# Nanobody mutations at a helical face of 6-carboxy-5,6,7,8-tetrahydropterin synthase

This site on bacterial 6-carboxy-5,6,7,8-tetrahydropterin synthase mixes two kinds of chemistry. Its helices place acidic, basic and amide side chains beside valines and a tryptophan, and a neighbouring loop adds prolines. A binder has to cover the nonpolar surface while leaving the polar groups access to water or to a partner.

Target sequence: MYELTIKRSFVAKHGLRHYQGGTEPIHEHEWHVWITITGTTLDQSGCLIDFVDLNTWFEQSIADWNGKILNEVPPFDDKTSSPSAENVAKVIYNRLSEVVPNTVVLRQIEVEEEPGCRAAYRGMD

Starting nanobody: DVQLQASGGGSVQAGGSLRLSCVASQNNIEFFVVGWYRQVPGSQRERVALIFGALILYAGSVEGRFTISRDNAKNSIYLQMNNLKPEDSAVYYCRANSLDRYWGQGTQVTVSS

Predicted structure:
Amino acid sequence: MYELTIKRSFVAKHGLRHYQGGTEPIHEHEWHVWITITGTTLDQSGCLIDFVDLNTWFEQSIADWNGKILNEVPPFDDKTSSPSAENVAKVIYNRLSEVVPNTVVLRQIEVEEEPGCRAAYRGMD
Amino acid sequence: DVQLQASGGGSVQAGGSLRLSCVASQNNIEFFVVGWYRQVPGSQRERVALIFGALILYAGSVEGRFTISRDNAKNSIYLQMNNLKPEDSAVYYCRANSLDRYWGQGTQVTVSS
């Protein structure tokens, strides 16, 4: 079983909904994202997955959020959806898991917006 | 919460065509990963086609014969299926995902030889 992790980042503003009776003031973070892939099969170059492809898919997965206020972009423009690190990790996971090839498994997405505080999502399994 | 309504299935002779449609209850499907899966009895659902922004993916077995498209103004996802083969017979499901993952009800496609 091989495992690889890449780290990427994006910039976005957010405010937690339903926090102490309302939405907290909008503020900006650099969001750090770790993407962990597993599998048993390597390609002809000895790679589990092409990092260029994985990066392209990641950039697509956050393209609608980059430089934006998350509370104003789906799925967080819905008042029932809070743009927490946990939910951001879940959305990135859900988006990437649909597009990765079936030769690998997306093991987890881990997100850090507050230094030293990470949230991870590993899917429903 | 997103509701997906799939239609357009039916019976057709090999070499024929069908067009599947899926209407979403929300008007922002351009921000979802959307597509079509299919399932034959006793097998897992398999990915047929997906749209995710500018990215379009097809299963190798349907490439060149099937075309996925999206009409954001109509909140709709389509699958044009040409040159159908008996092995394309399955229940087809539309799929949307974002914070949560949603399936439509299946629509049966039956291709007779």

All structures and binding effects here are computed rather than measured, with each outcome reflecting how a structure predictor rates the interface. Each design is made from, and compared with, the best one so far, called the template. Numbering is sequential along each chain and follows no antibody scheme, and all mutations are in the binder.

At the start, binder CDR1 lies against target Pro74 and Arg95, CDR2 covers target Gln60, Ser61 and Val99, and CDR3 reaches target Pro75, Lys90 and Asn94. Binder Tyr37, Arg47 and Arg95 make polar contacts with target Glu98.

## Design 1: leucine 50 to proline

Predicted affinity is far lower with proline at this CDR2 position. Leu50 rests against target Glu98, whereas the mutant cannot be placed reliably on the target. Proline lacks a backbone NH and restricts the chain, so it may distort the strand that supports CDR2.

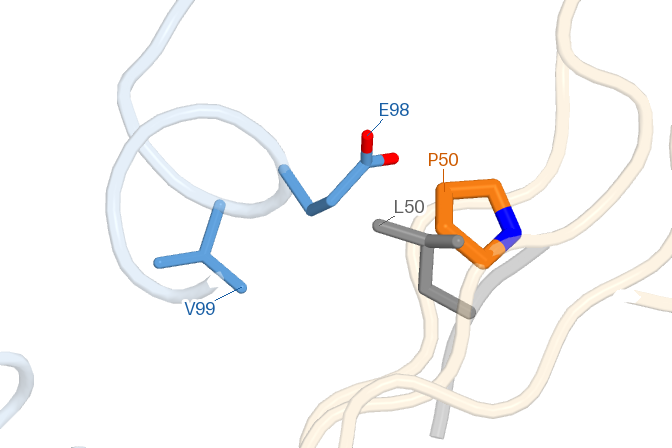
Leucine 50 to proline near target Glu98 and Val99, with the old side chain gray, the new one orange and target residues blue. In every panel, a dashed line is a polar contact in that particular model; a bond that most other predictions lack is treated as absent in the text.

## Design 2: leucine 57 to isoleucine, leucine 99 to phenylalanine

This pair is predicted to be beneficial and becomes the template. In CDR2, Ile57 touches target Val99 as leucine does. In CDR3, Phe99 keeps target Pro75, Asn87, Val91 and the backbone hydrogen bond to Asn94, while exchanging contact with Lys90 for Phe76. The ring may fill this largely nonpolar patch better, although neither mutation is tested alone.

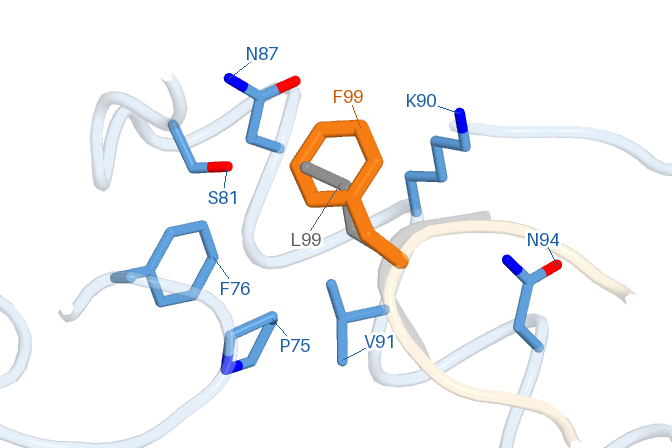
Leucine 99 to phenylalanine among target Pro75, Phe76, Asn87 and Val91.

## Design 3: alanine 54 to aspartate, asparagine 97 to leucine

Together these mutations are expected to reduce affinity. In CDR2, Asp54 loses alanine's backbone hydrogen bond to target Gln60. In CDR3, Leu97 still lies against target Asn94 and Glu98 but cannot reproduce asparagine's hydrogen bond to the Asn94 backbone. Binder Phe31 also lets go of target Asp64 and Arg95. The missing hydrogen bonds are a plausible cause.

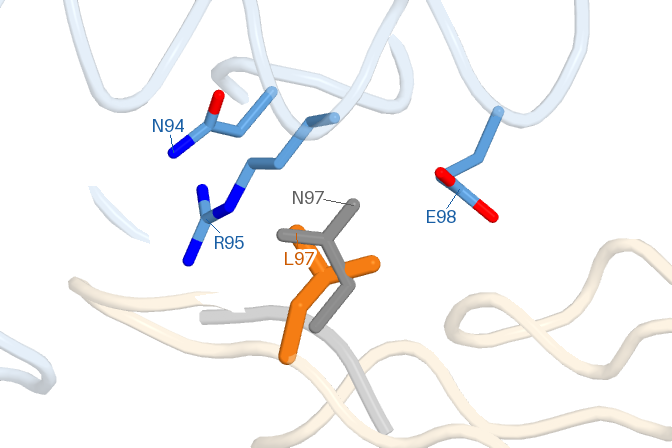
Asparagine 97 to leucine beside target Asn94, Arg95 and Glu98.

## Design 4: valine 33 to lysine, alanine 54 to glutamine

The result is a large predicted loss. In the template, Val33 of CDR1 sits against target Arg95 and Glu98, and the Ala54 backbone bonds to target Gln60. The mutant has no dependable binding geometry. A long, charged lysine may not fit where valine does, but the glutamine could also contribute.

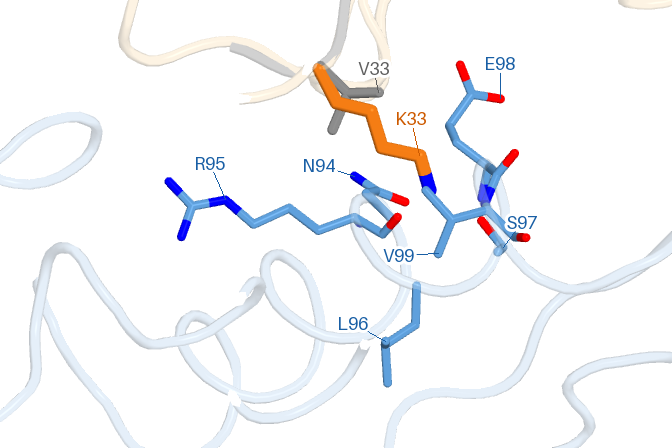
Valine 33 to lysine, laid onto the template's pose near target Arg95 and Glu98.

## Design 5: alanine 54 to aspartate, serine 98 to leucine

This combination is predicted to be neutral and is not kept. Ser98 in CDR3 only grazes the target, while Leu98 covers target Pro74 and Pro75 and makes a backbone hydrogen bond to Asn94. Other contacts are traded: binder Leu55 moves from target Val99 to Gln60, and binder Phe99 loses target Phe76 but bonds to Lys90. Asp54 keeps its backbone bond to target Gln60 this time, hinting that Leu97 is the greater problem in design 3.

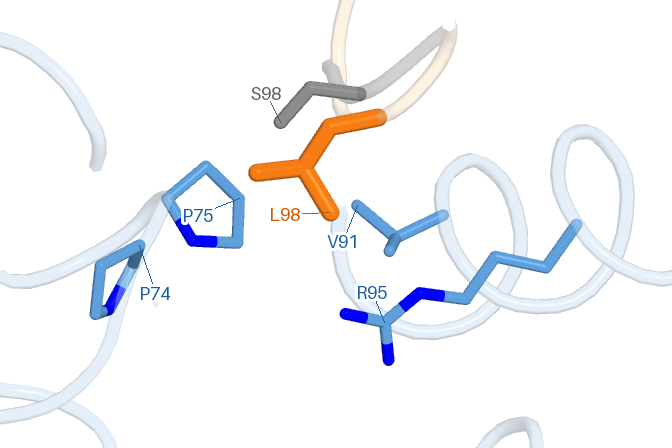
Serine 98 to leucine beside target Pro74 and Pro75.

## Design 6: glycine 53 to tyrosine, phenylalanine 99 to serine

Predicted affinity is lower for this pair. Gly53 in CDR2 hardly reaches target Gln60, whereas Tyr53 contacts and hydrogen bonds to target Asp64. Ser99 makes backbone bonds to target Lys90 and Asn94 but gives up the ring's contacts with Pro75, Phe76, Asn87 and Val91. That lost packing probably outweighs what the tyrosine adds.

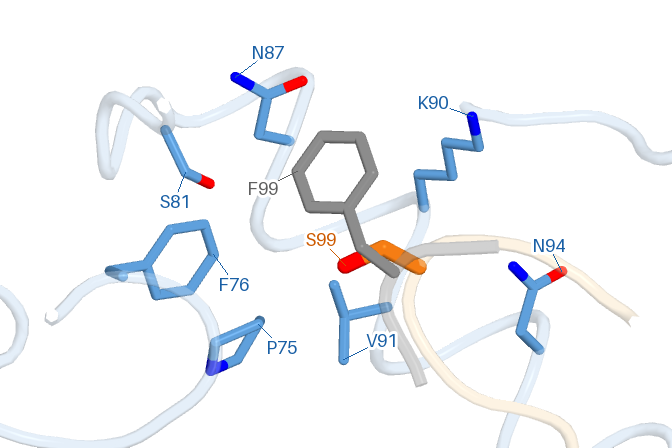
Phenylalanine 99 to serine among target Pro75, Phe76, Lys90, Val91 and Asn94.

## Design 7: isoleucine 57 to arginine

On this template, arginine is predicted to be deleterious. Nonpolar contact between Ile57 and target Val99 gives way to a hydrogen bond from Arg57 to that residue's backbone. The binder's framework Arg47 loses its own bond to the same backbone, so the mutation may sacrifice packing merely to swap one donor for another.

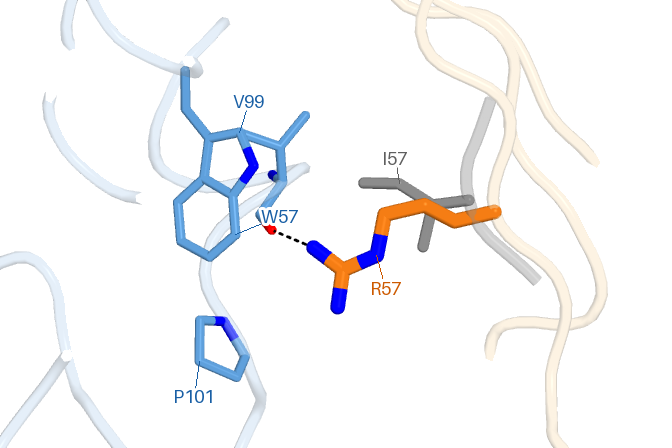
Isoleucine 57 to arginine near target Trp57, Val99 and Pro101.

## Design 8: valine 33 to glutamine, phenylalanine 52 to tyrosine

These mutations are expected to reduce affinity sharply. Val33 lies against target Arg95 and Glu98, and Phe52 in CDR2 against target Gln60, Ser61 and Arg95. No convincing complex emerges for the mutant. Both replacements add bulk and polarity where the fit may already be close, and either could be responsible.

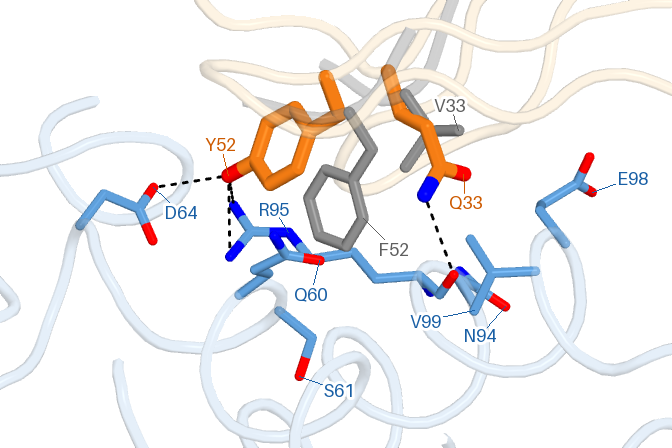
Phenylalanine 52 to tyrosine and valine 33 to glutamine near target Gln60, Ser61, Arg95 and Glu98.

## Design 9: leucine 50 to glutamate, leucine 55 to isoleucine, arginine 95 to lysine

A large predicted loss follows, and the binder's placement becomes uncertain. In the template, Leu55 touches target Trp57 and Val99, while Leu50 and the CDR3 residue Arg95 meet target Glu98, the latter through a salt bridge. Glu50 would put a negative charge beside that carboxylate, and the shorter lysine might bridge to it less well.

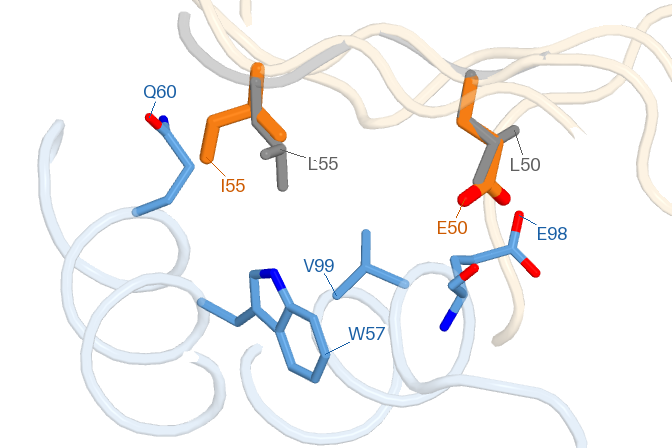
Leucine 55 to isoleucine and leucine 50 to glutamate, laid onto the template's pose near target Trp57, Gln60, Glu98 and Val99.

## Design 10: leucine 50 to aspartate, phenylalanine 52 to valine

This CDR2 pair is predicted to be strongly deleterious. With no trustworthy arrangement for the mutant, only the old contacts offer clues. Asp50 would bring an acid close to target Glu98, and Val52 would probably cover less of target Gln60, Ser61 and Arg95 than the ring does.

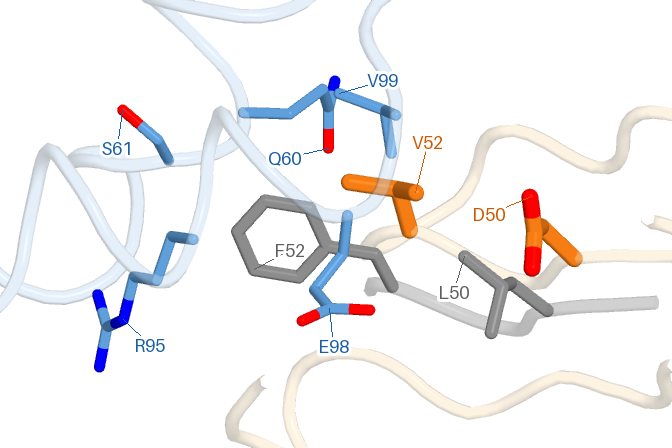
Phenylalanine 52 to valine and leucine 50 to aspartate near target Gln60, Ser61, Arg95 and Glu98.

## Design 11: phenylalanine 52 to leucine, phenylalanine 99 to aspartate

Replacing both rings lowers predicted affinity. The binder shifts, with Leu52 leaving target Ser61 and reaching Trp57 and Val99, and binder Phe32 taking over from Phe31 at target Asp64 and Arg95. Asp99 forms a salt bridge with target Lys90 but abandons the patch around Pro75 and Val91. The new charge pair apparently cannot make up for the aromatic packing.

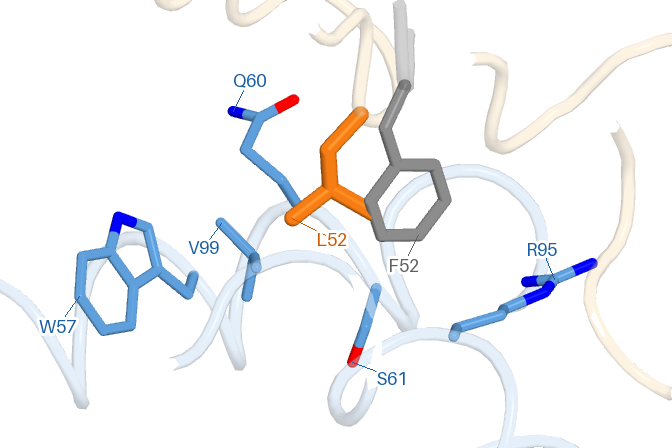
Phenylalanine 52 to leucine among target Trp57, Gln60, Ser61, Arg95 and Val99.

## Design 12: phenylalanine 31 to tyrosine, aspartate 100 to asparagine

Predicted affinity is essentially unchanged, so the template stays. Tyr31 in CDR1 reproduces phenylalanine's contacts with target Asp64, Pro74 and Arg95. Asn100 in CDR3 loses the salt bridge to target Lys90 and makes only marginal contact. That bridge may be worth little, as is common for charge pairs open to water, unless the tyrosine compensates.

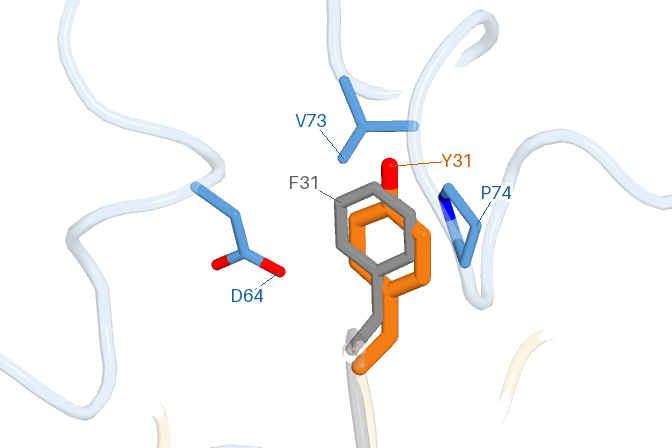
Phenylalanine 31 to tyrosine beside target Asp64, Val73 and Pro74.

## Design 13: phenylalanine 31 to tyrosine, phenylalanine 99 to asparagine

Here predicted affinity is much lower. Tyr31 again preserves the old contacts, but Asn99 makes no consistent contact in place of the ring's packing. Binder Ile57, Asp100 and Arg101 also lose their links to target Val99, Lys90 and Asn94, respectively. Since Tyr31 appears tolerated in design 12, the small polar residue at 99 is the likelier cause.

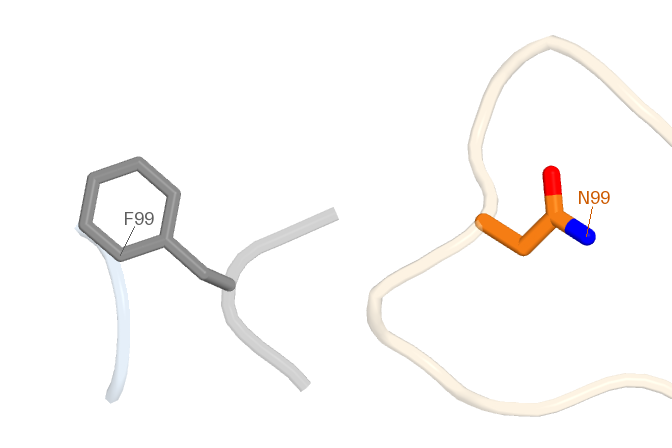
Phenylalanine 99 to asparagine, with the old binder laid onto the new pose and no target residue near enough to draw.

## Design 14: arginine 101 to aspartate

This CDR3 charge reversal is predicted to be neutral and is not carried forward. Arg101 hydrogen bonds to target Asn94 and Ser97 and forms a salt bridge with Asp125. Asp101 loses these and sits near the like charge of target Glu98, while binder Phe99 gains a backbone bond to target Lys90. The contacts do not readily explain the lack of a penalty.

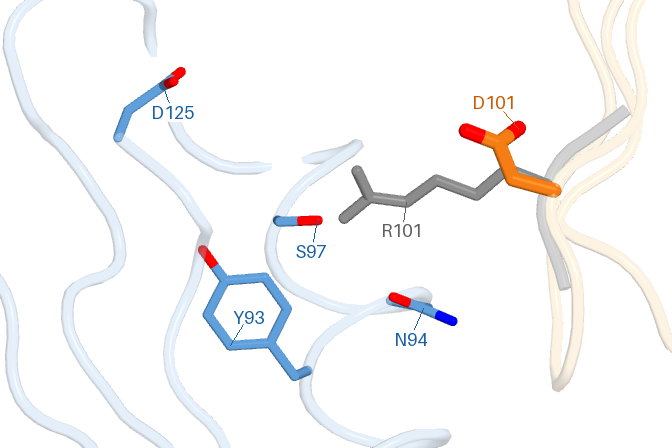
Arginine 101 to aspartate near target Asn94, Ser97 and Asp125.

## Design 15: leucine 50 to phenylalanine, arginine 95 to tyrosine, serine 98 to phenylalanine

The three aromatic replacements give a predicted loss. Phe98 gains contact with target Pro74, Pro75, Val91 and Arg95. Around target Glu98, however, Phe50 scarcely makes contact, Tyr95 offers a hydrogen bond in place of the salt bridge, and binder Asn97 loses its packing. A poorer fit to this glutamate may outweigh the added coverage.

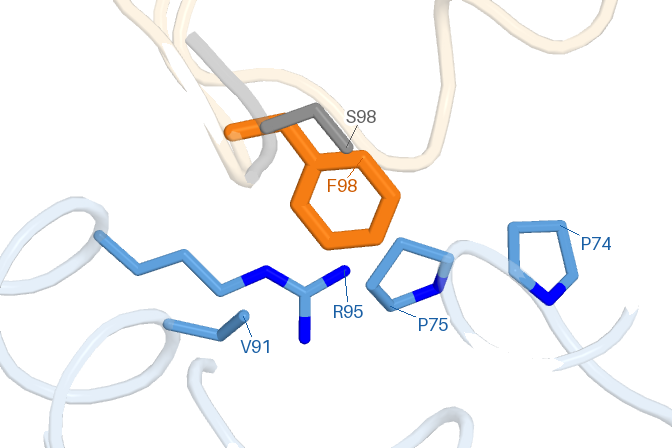
Serine 98 to phenylalanine among target Pro74, Pro75, Val91 and Arg95.

## Design 16: phenylalanine 31 to histidine, leucine 55 to isoleucine, serine 98 to leucine

This set is expected to enhance affinity and becomes the template. His31 keeps phenylalanine's contacts and adds a hydrogen bond to target Asp64. Ile55 stays on target Trp57 and trades Val99 for Gln60. Leu98 again covers target Pro74 and Pro75, with a backbone bond to Asn94. Because Leu98 also appears in the neutral design 5, the histidine's new bond is an attractive explanation, but no design isolates it.

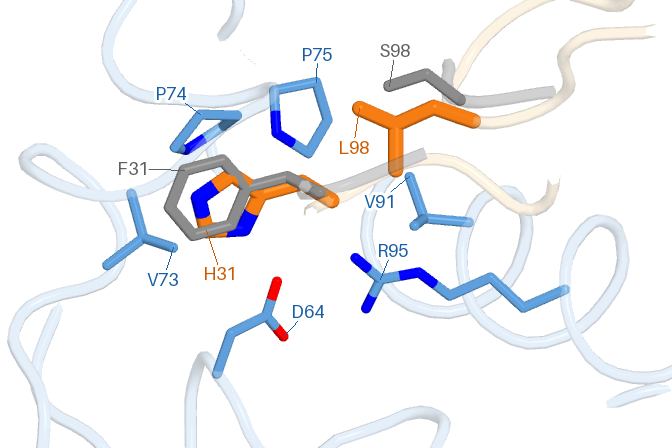
Phenylalanine 31 to histidine and serine 98 to leucine near target Asp64, Pro74 and Pro75.

## Design 17: asparagine 97 to threonine, leucine 98 to lysine, phenylalanine 99 to tyrosine

Changing this CDR3 stretch is predicted to be highly deleterious. Thr97 keeps a hydrogen bond to target Glu98 but loses the one to the Asn94 backbone. Lys98 retains target Pro75 while losing Pro74 and its own backbone bond to Asn94. Tyr99 remains well packed and hydrogen bonds to target Asn87, so the contacts point tentatively to positions 97 and 98.

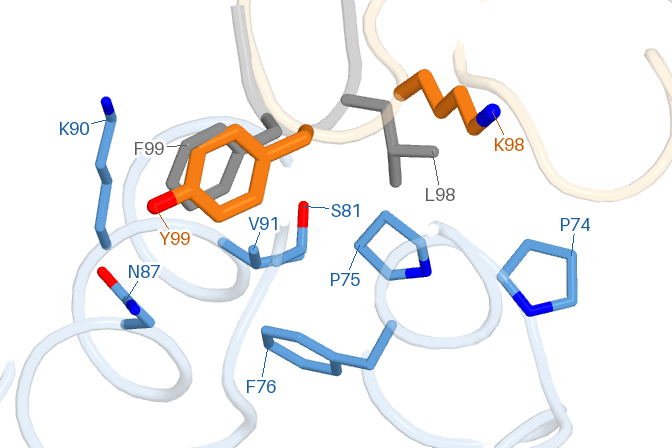
Phenylalanine 99 to tyrosine and leucine 98 to lysine near target Pro74, Pro75, Asn87 and Lys90.

## Design 18: valine 33 to isoleucine

This single mutation lowers predicted affinity. Ile33 touches target Arg95 and Glu98 just as valine does, yet binder His31, Leu98 and Phe99 lose their backbone hydrogen bonds to target Arg95, Asn94 and Lys90, respectively. The extra carbon may hold the neighbouring loops slightly away from the helix.

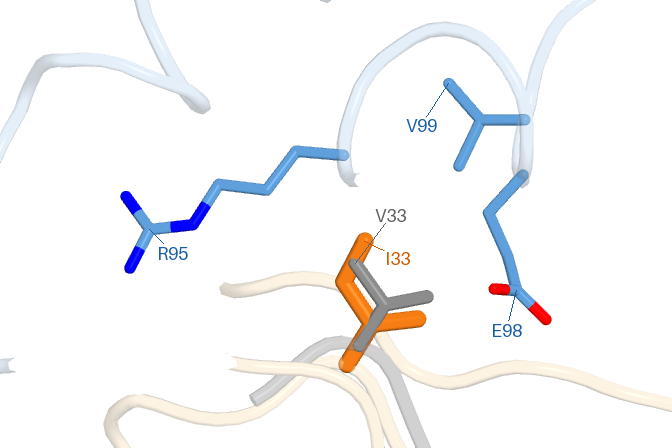
Valine 33 to isoleucine beside target Arg95, Glu98 and Val99.

## Design 19: isoleucine 57 to arginine

On the current template, arginine gives a predicted gain and is kept. As in design 7, Arg57 exchanges packing against target Val99 for a bond to its backbone, which binder Arg47 loses. This time Arg47 gains a salt bridge with target Glu98, and binder Ile55 picks up target Val99. These gains may explain the reversal, even though hydrogen bonds from binder Tyr37 to target Glu98 and from Arg47 to the target Val100 backbone disappear.

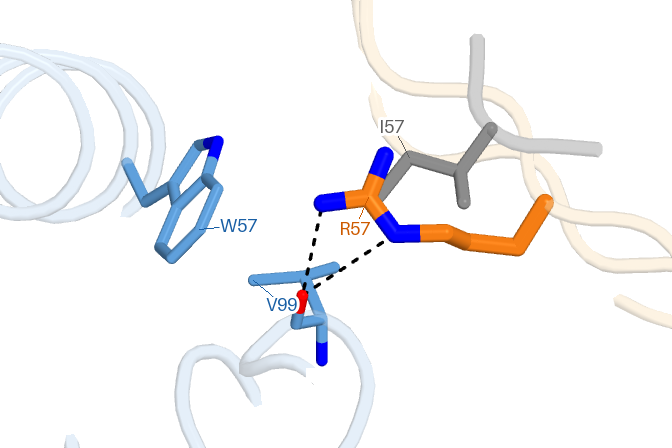
Isoleucine 57 to arginine beside target Trp57 and Val99.

## The resulting nanobody

Design 19 is the best overall, with a confidently modelled interface and far higher predicted affinity than the start. It carries phenylalanine 31 to histidine, leucine 55 to isoleucine, leucine 57 to arginine, serine 98 to leucine and leucine 99 to phenylalanine.

Final sequence: DVQLQASGGGSVQAGGSLRLSCVASQNNIEHFVVGWYRQVPGSQRERVALIFGAIIRYAGSVEGRFTISRDNAKNSIYLQMNNLKPEDSAVYYCRANLFDRYWGQGTQVTVSS

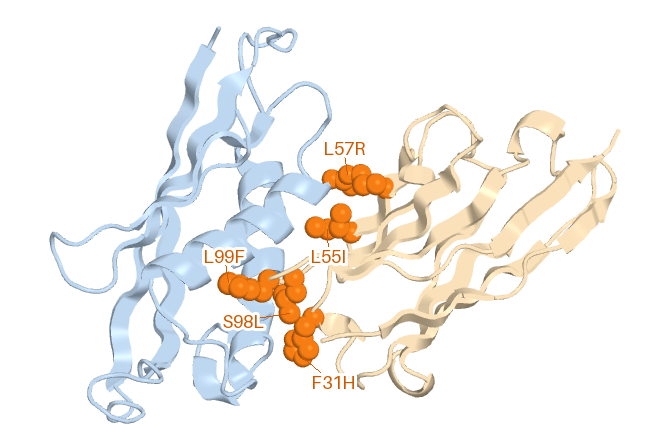
The whole final complex, with the target pale blue, the binder pale orange and side chains that differ from the start as orange spheres.

## What this target wants from a binder

The predictions favor nonpolar CDR3 side chains over target Pro74, Pro75 and Val91, with phenylalanine at binder position 99 and, less certainly, leucine at 98. Every design with a small polar or acidic residue at 99 loses predicted affinity. Hydrogen bonds from the CDR3 backbone to target Lys90 and Asn94 accompany this packing, whereas the charges of binder Asp100 and Arg101 appear dispensable.

Around target Glu98 and Arg95, the favored binder keeps a compact Val33, hydrophobic Leu50 and Phe52, a hydrogen-bonding Asn97, and arginines at 47 and 95 to pair with the glutamate. Even isoleucine is disfavored at 33, and proline is strongly disfavored at 50. Acids at 50, long polar residues at 33 and replacements of Phe52 also look best avoided, although they are tested only in combinations.

Toward the edges, the predictions favor a ring at binder position 31 that can hydrogen bond to target Asp64, together with an aliphatic residue at 55 against target Trp57. Arginine at binder position 57 is predicted to help only on the template carrying His31, Ile55 and Leu98, so a mutation rejected in one setting can deserve another test once its surroundings change.